Interviewer: The target is the chi subunit of DNA polymerase III from Pseudomonadota.

Target sequence: MTEVAFHTGVADPLDYACRLLRKAWRQGARAVVTGAPEQLARLDVQLWTFDPGEFIPHARLRVGQQPAPELLRTPIWLADAGAAAPAAPVLVNLGPDGPDDIQRYERVIEIVGPDDEPRRAARQRWRQYEAAGHQVVHHAKA

Starting binder: NRRRRENRRRLERLARRLERRRAESGGKPVVTDDDLQDLGELLVDIRAAGDEDAEEALEELAEQAGVKKSEVEFSAALEQ

The two are predicted to dock like this:
């Protein structure tokens, strides 16, 4: 069903997300990224500047917006909570909240930053996902 | 070893706290987020001190409190 993977020990969540999204895009995967609006705004900028030799195609979607038809093939969507992003097999969640319906995704990747609040929220989401019967695994960053 | 003694005192305090809460709830295990964090921090510190007996005691405490080993390991990973 849906596999949930928590990535912990991440000192810089946005840089980590950039590297993860670049890898996913190179492999031809589609992804939706969720998180706080401020984090998504920073990620949007960082994806433009992160790798000077490679543009990582992405689009931002806010609540109330419809994806432009010419952008529907865009592989990576940065979606505010409640926005109707195009379907994708992978969700990357920056937190602190989780998605309402993770059954829509094949994989959920939770990126957990180093501060107390993100860690606390991650423990709560882990318990929630396990209680709902999802397969939950964790990957510690080396 | 001073670290091992300190870790064991922390484990005893946590055990008393969990038992007290269990008694107050009519025997039902009650584990808060603070308890999960403390279990994780303790596991990291106990392993760093190489105290295998304390690690076993922590695992037994978590089991008695209804906390899965995977939850304790995840909480420990968050503290590393």
């Amino acid at each position: 069903m849906t596999e949930v993977a928590f990535h912990t020990g991440v000192a810089d969540p946005l840089d980590y997300a950039c590297r993860l999204l670049r890898k996913a895009w190179r492999q031809g995967a589609r992804a939706v990224v969720t998180g706080a609006p401020e984090q998504l705004a920073r990620l949007d900028v960082q994806l433009w500047t992160f790798d000077p030799g490679e543009f990582i195609p992405h689009a931002r979607l806010r609540v109330g917006q419809q994806p432009a038809p010419e952008l529907l093939r865009t592989p990576i969507w940065l979606a505010d909570a409640g926005a109707a992003a195009p379907a994708a097999p992978v969700l990357v969640n920056l937190g602190p909240d989780g998605p309402d319906d993770i059954q829509r995704y094949e994989r959920v990747i939770e990126i957990v930053g180093p501060d107390d609040e993100p860690r606390r929220a991650a423990r709560q989401r882990w318990r929630q996902y396990e209680a709902a019967g999802h397969q939950v695994v964790h990957h510690a960053k080396a | 070893n001073r670290r091992r003694r300190e870790n064991r005192r922390r484990l005893e305090r946590l055990a008393r706290r969990l038992e007290r809460r269990r008694a107050e709830s009519g025997g039902k295990p009650v584990v808060t987020d603070d308890d999960l964090q403390d279990l994780g921090e303790l596991l990291v510190d106990i392993r760093a001190a190489g105290d295998e007996d304390a690690e076993e005691a922590l695992e037994e405490l978590a089991e008695q409190a209804g906390v899965k080993k995977s939850e304790v390991e995840f909480s420990a990973a968050l503290e590393q």

Designer: Every structure here, and every gain, loss or tie in binding, is a computed estimate rather than a measurement.

Interviewer: If the binder adopts F74Y, is the edit worth keeping?

Designer: No, predicted binding declines. F74, in the binder's fourth helix, nestles between the target's strand residues F6, T8 and H138 and its helix residues A122, R123 and W126. Tyrosine cannot be placed reliably, perhaps because this site has little tolerance for an added hydroxyl.

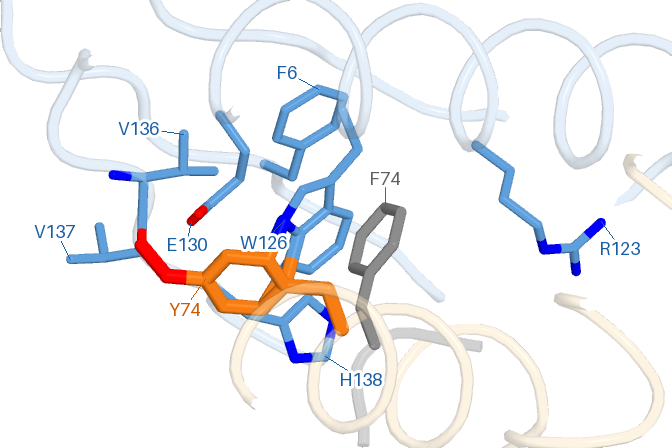
F74Y near target F6, W126 and H138, with the old side chain gray, the new one orange and target residues blue. Each close-up shows one of several predicted models, with close polar atoms joined by dashes; some don't hold up in repeat predictions, and the text doesn't count them.

Interviewer: Any binding penalty from F74R?

Designer: Yes, a predicted penalty, and the docking becomes uncertain. Arginine replaces a nonpolar ring with a flexible, charged chain, probably a poor partner for the target's F6 and W126.

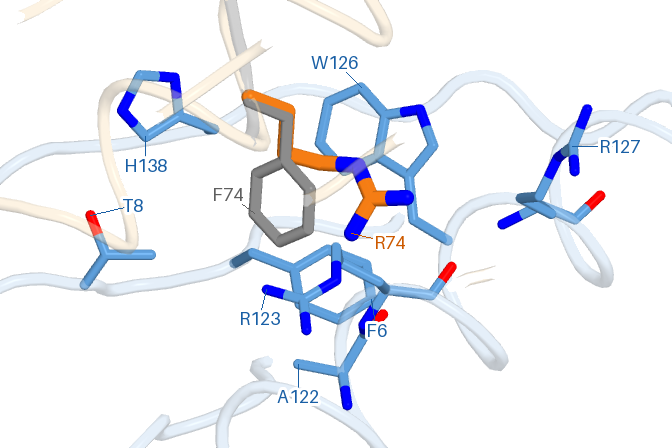
F74R, laid onto the parent's pose, near target F6, R123 and W126.

Interviewer: Does L78F compromise binding relative to the parent?

Designer: In the prediction it does. Binder L78, a turn beyond F74, rests against target T8, R119 and R123, and hydrogen-bonds to R119 through the backbone. Phenylalanine leaves no dependable pose, so its rigid ring may fit less well than leucine's branched chain.

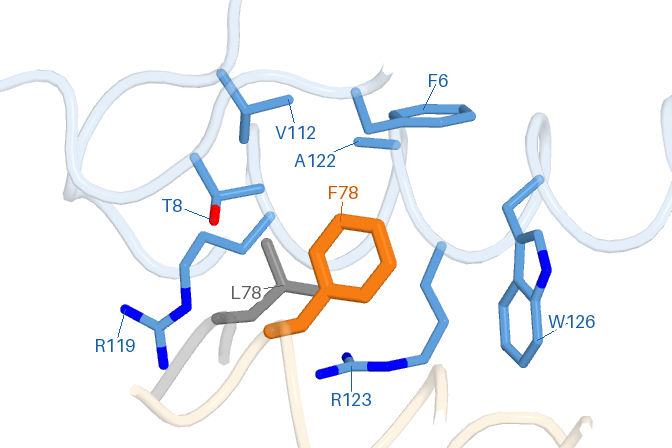
L78F near target T8, V112, R119 and R123.

Interviewer: Tell me whether F74V affects binding.

Designer: It seems to: modelled binding weakens, with no trustworthy arrangement. Valine is nonpolar but probably too short to span the surface that phenylalanine covers.

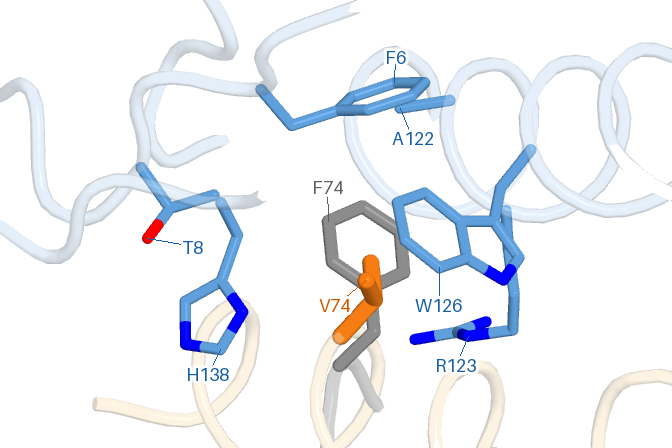
F74V near target F6, T8, A122 and W126.

Interviewer: Compared with the parent, does R3S improve binding?

Designer: No, predicted binding is on a par, so the parent stays. Neither residue makes lasting target contact from this spot in the binder's first helix. Elsewhere, binder Q37 loses its hydrogen bond to target R123, at no evident cost.

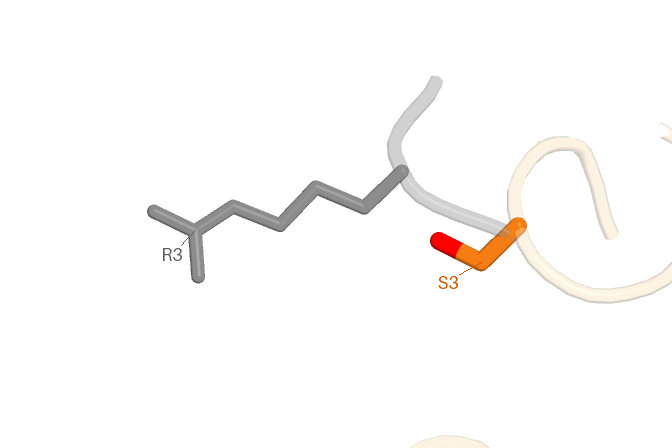
R3S, with no target residue close enough to draw.

Interviewer: Would V31F be worth keeping?

Designer: No, binding is expected to decline. V31 lies in a binder loop and only grazes target R127. With phenylalanine the pose is doubtful. Extra bulk might disturb the loop, but so slight a contact explains little.

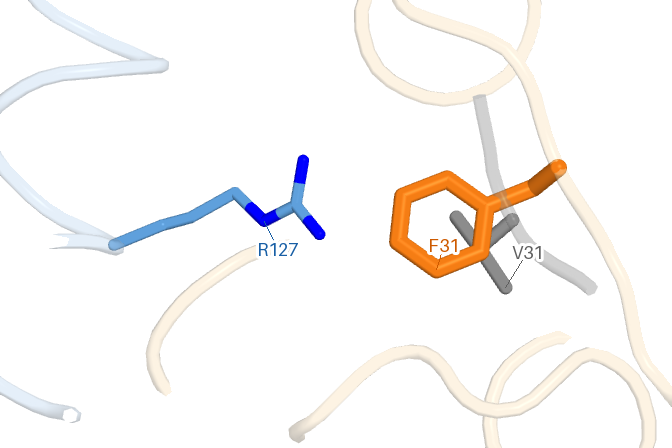
V31F beside target R127.

Interviewer: Is there a penalty for F74W?

Designer: Yes, the prediction is worse and the placement unsettled. Tryptophan is aromatic too, but its larger double ring may not fit between the target's strands and helix.

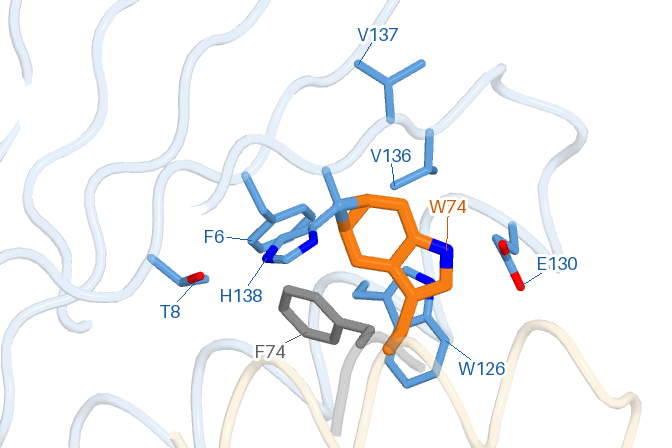
F74W near target F6, W126 and H138.

Interviewer: Does L78Q compromise binding?

Designer: Yes, computed binding falls, without a convincing pose. Glutamine is near leucine's size but polar. Together with L78F, this suggests that packing against target T8 and the stems of R119 and R123 depends on both shape and nonpolar character.

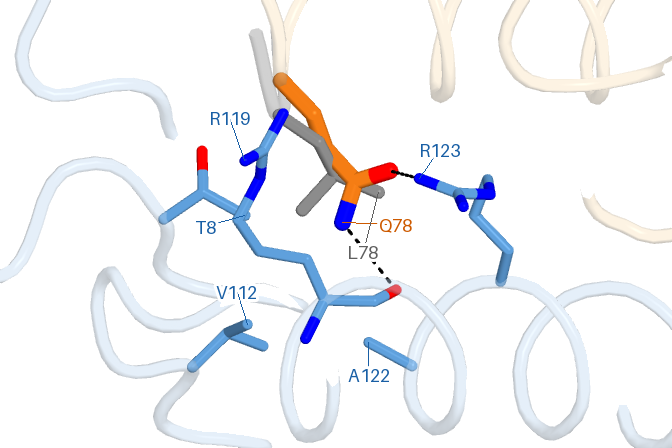
L78Q near target T8, R119 and R123.

Interviewer: Does F74G have any effect?

Designer: It appears to weaken predicted binding, leaving the docking unresolved. Glycine removes the side chain that packs on the target, and may also loosen the binder's helix.

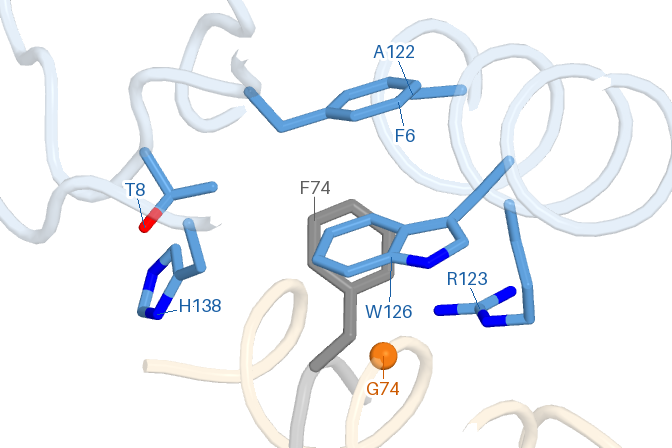
F74G near target F6, A122, W126 and H138.

Interviewer: Does the F74N version bind better than the parent?

Designer: No, modelled binding declines, and the pose is unreliable. Asparagine's small polar amide is presumably a poor substitute for a ring among the target's aromatic side chains.

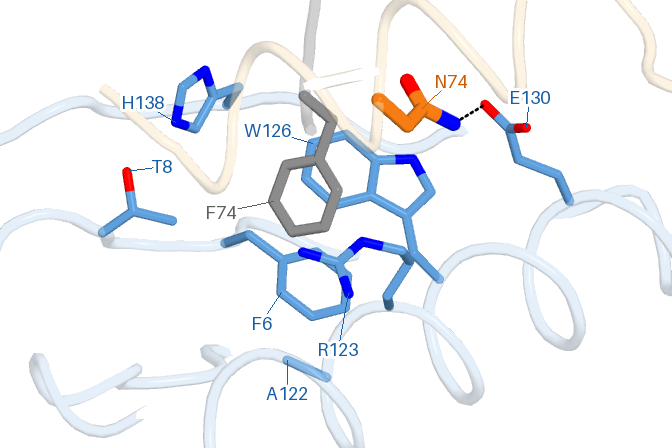
F74N near target F6, T8, W126 and H138.

Interviewer: If F74K is adopted, is it worth keeping?

Designer: No, predicted binding drops, again with uncertain placement. Lysine has a nonpolar stem, but no flat face, and a charged tip. Larger, smaller, polar and charged replacements all fare worse, suggesting a site closely matched to phenylalanine. The starting design is still the parent.

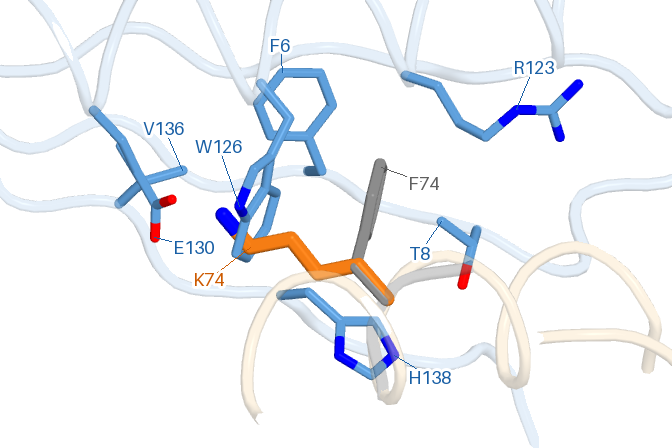
F74K, laid onto the parent's pose, near target F6, W126 and H138.

Interviewer: Any penalty from S70K?

Designer: None; it is a predicted bonus. Serine, a turn before F74, hydrogen-bonds to target E130. Lysine forms a salt bridge with E130, lies against W126 and hydrogen-bonds to the backbone of V136. Its long stem and positive tip seem to suit this aromatic and acidic patch. The S70K design becomes the parent.

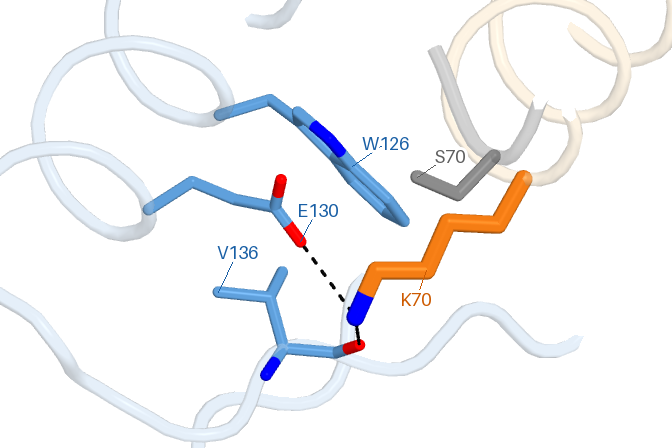
S70K near target W126, E130 and V136.

Interviewer: Does Q37R compromise binding relative to that parent?

Designer: No, it is a large predicted improvement. Q37, in the binder's second helix, hydrogen-bonds to target R120 and R123 and packs against R123. Arginine retains only the packing, while binder D33 and D34 lose their salt bridges to R120. Arginines can stack despite their like charges, but these contacts do not explain the gain. Q37R joins S70K in the parent.

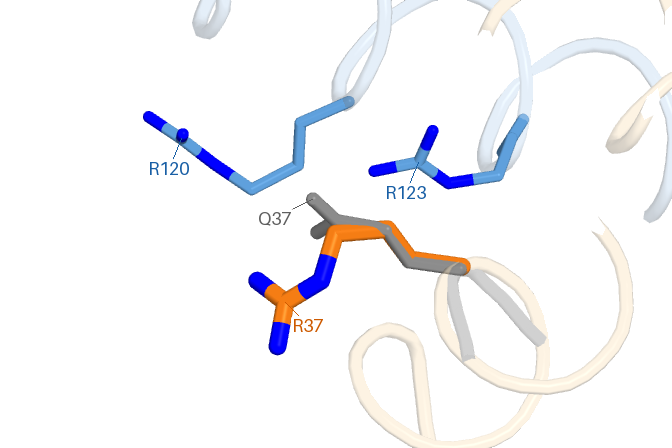
Q37R near target R120 and R123.

Interviewer: Tell me whether R5S changes binding.

Designer: It doesn't appear to in the prediction. Like position 3, this first-helix position has no persistent target contact with either residue. The edit is not carried forward.

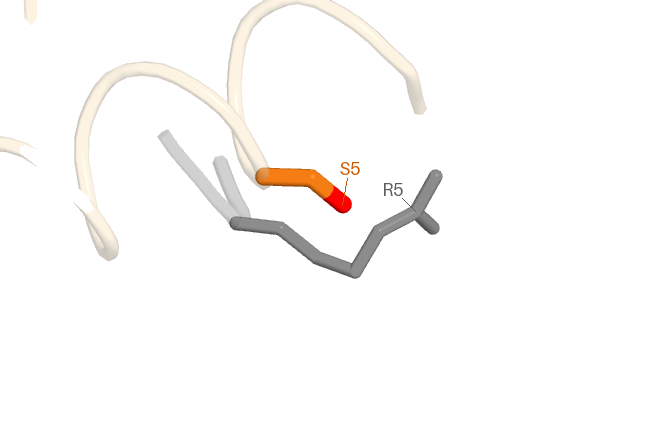
R5S, with no target residue within drawing range.

Interviewer: Against the parent, does D33Y improve binding?

Designer: No, predicted binding declines sharply. D33, in the binder's second helix, forms a salt bridge with target R123. Tyrosine yields no credible pose, plausibly because it removes a negative charge and adds bulk beside a cluster of target arginines. D33 stays.

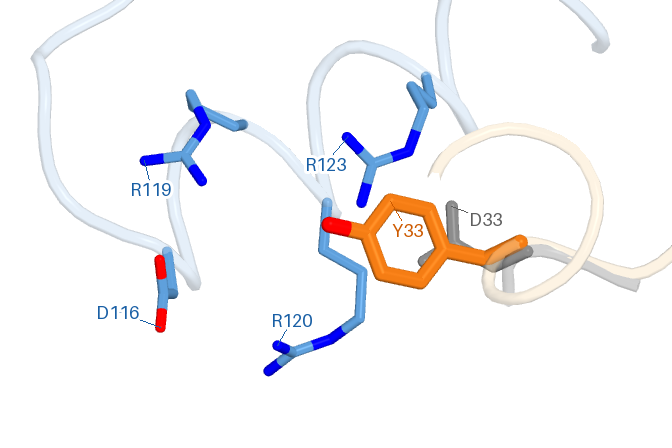
D33Y, laid onto the parent's pose, near target D116, R119, R120 and R123.

Interviewer: Would N1S be worth keeping?

Designer: Not especially; computed binding barely changes, and the parent stands. Neither asparagine nor serine engages the target consistently from the binder's N-terminal tip.

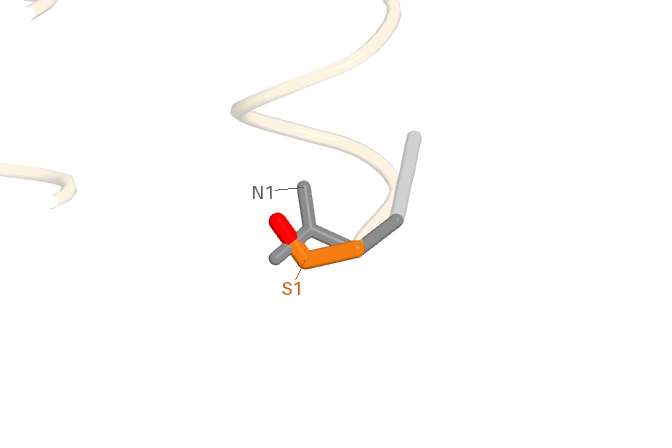
N1S, with no target residue near enough to show.

Interviewer: Any binding penalty from S75L?

Designer: None; the predicted bonus is large, and the edit is kept. Serine, next to F74, only brushes target R123, whereas leucine packs against it. Binder L36 also gains packing on R123, while F74 loses its own, and binder V31 loses a backbone hydrogen bond to target R127. Better nonpolar cover for R123's long stem may outweigh those losses.

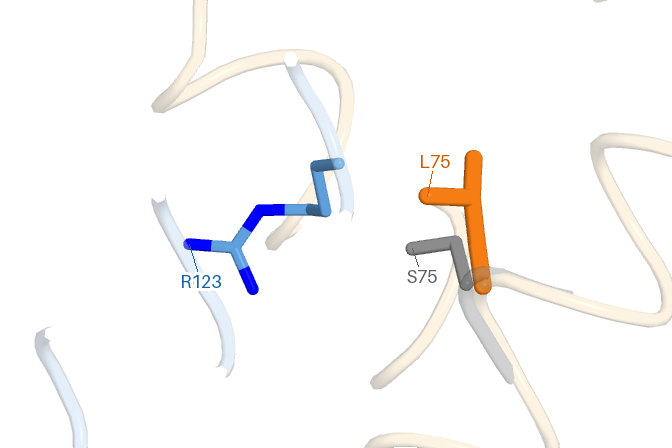
S75L beside target R123.

Interviewer: Which design is best overall?

Designer: S70K/Q37R/S75L, which has a confidently modelled interface and far better predicted binding than the start.

Final binder: NRRRRENRRRLERLARRLERRRAESGGKPVVTDDDLRDLGELLVDIRAAGDEDAEEALEELAEQAGVKKKEVEFLAALEQ

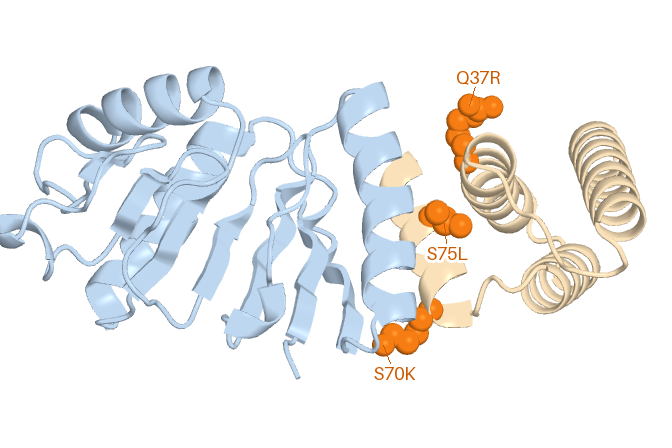
The final complex, with the target pale blue, the binder pale orange and the side chains that differ from the start as orange spheres.

Interviewer: What does this target want from a binder?

Designer: The predictions favor a closely fitted nonpolar center: phenylalanine at binder position 74 against target F6, T8, A122, W126 and H138, and leucine at 78 against T8, V112, R119 and R123. They also favor surrounding target R123, with binder L36, R37 and L75 packing on it and D33 pairing with its charge. At binder position 70 they prefer lysine, which reaches the backbone of target V136 in the final model, although its E130 and W126 contacts do not persist there.

Binder E71 and E79 add modelled salt bridges, the former to target R127 and the latter to R119 and R123, though neither is edited here. Serine at binder position 1, 3 or 5 makes little difference. The predictions argue against replacing F74, putting a ring or an amide at 78, enlarging V31 to phenylalanine, or trading D33's charge for tyrosine.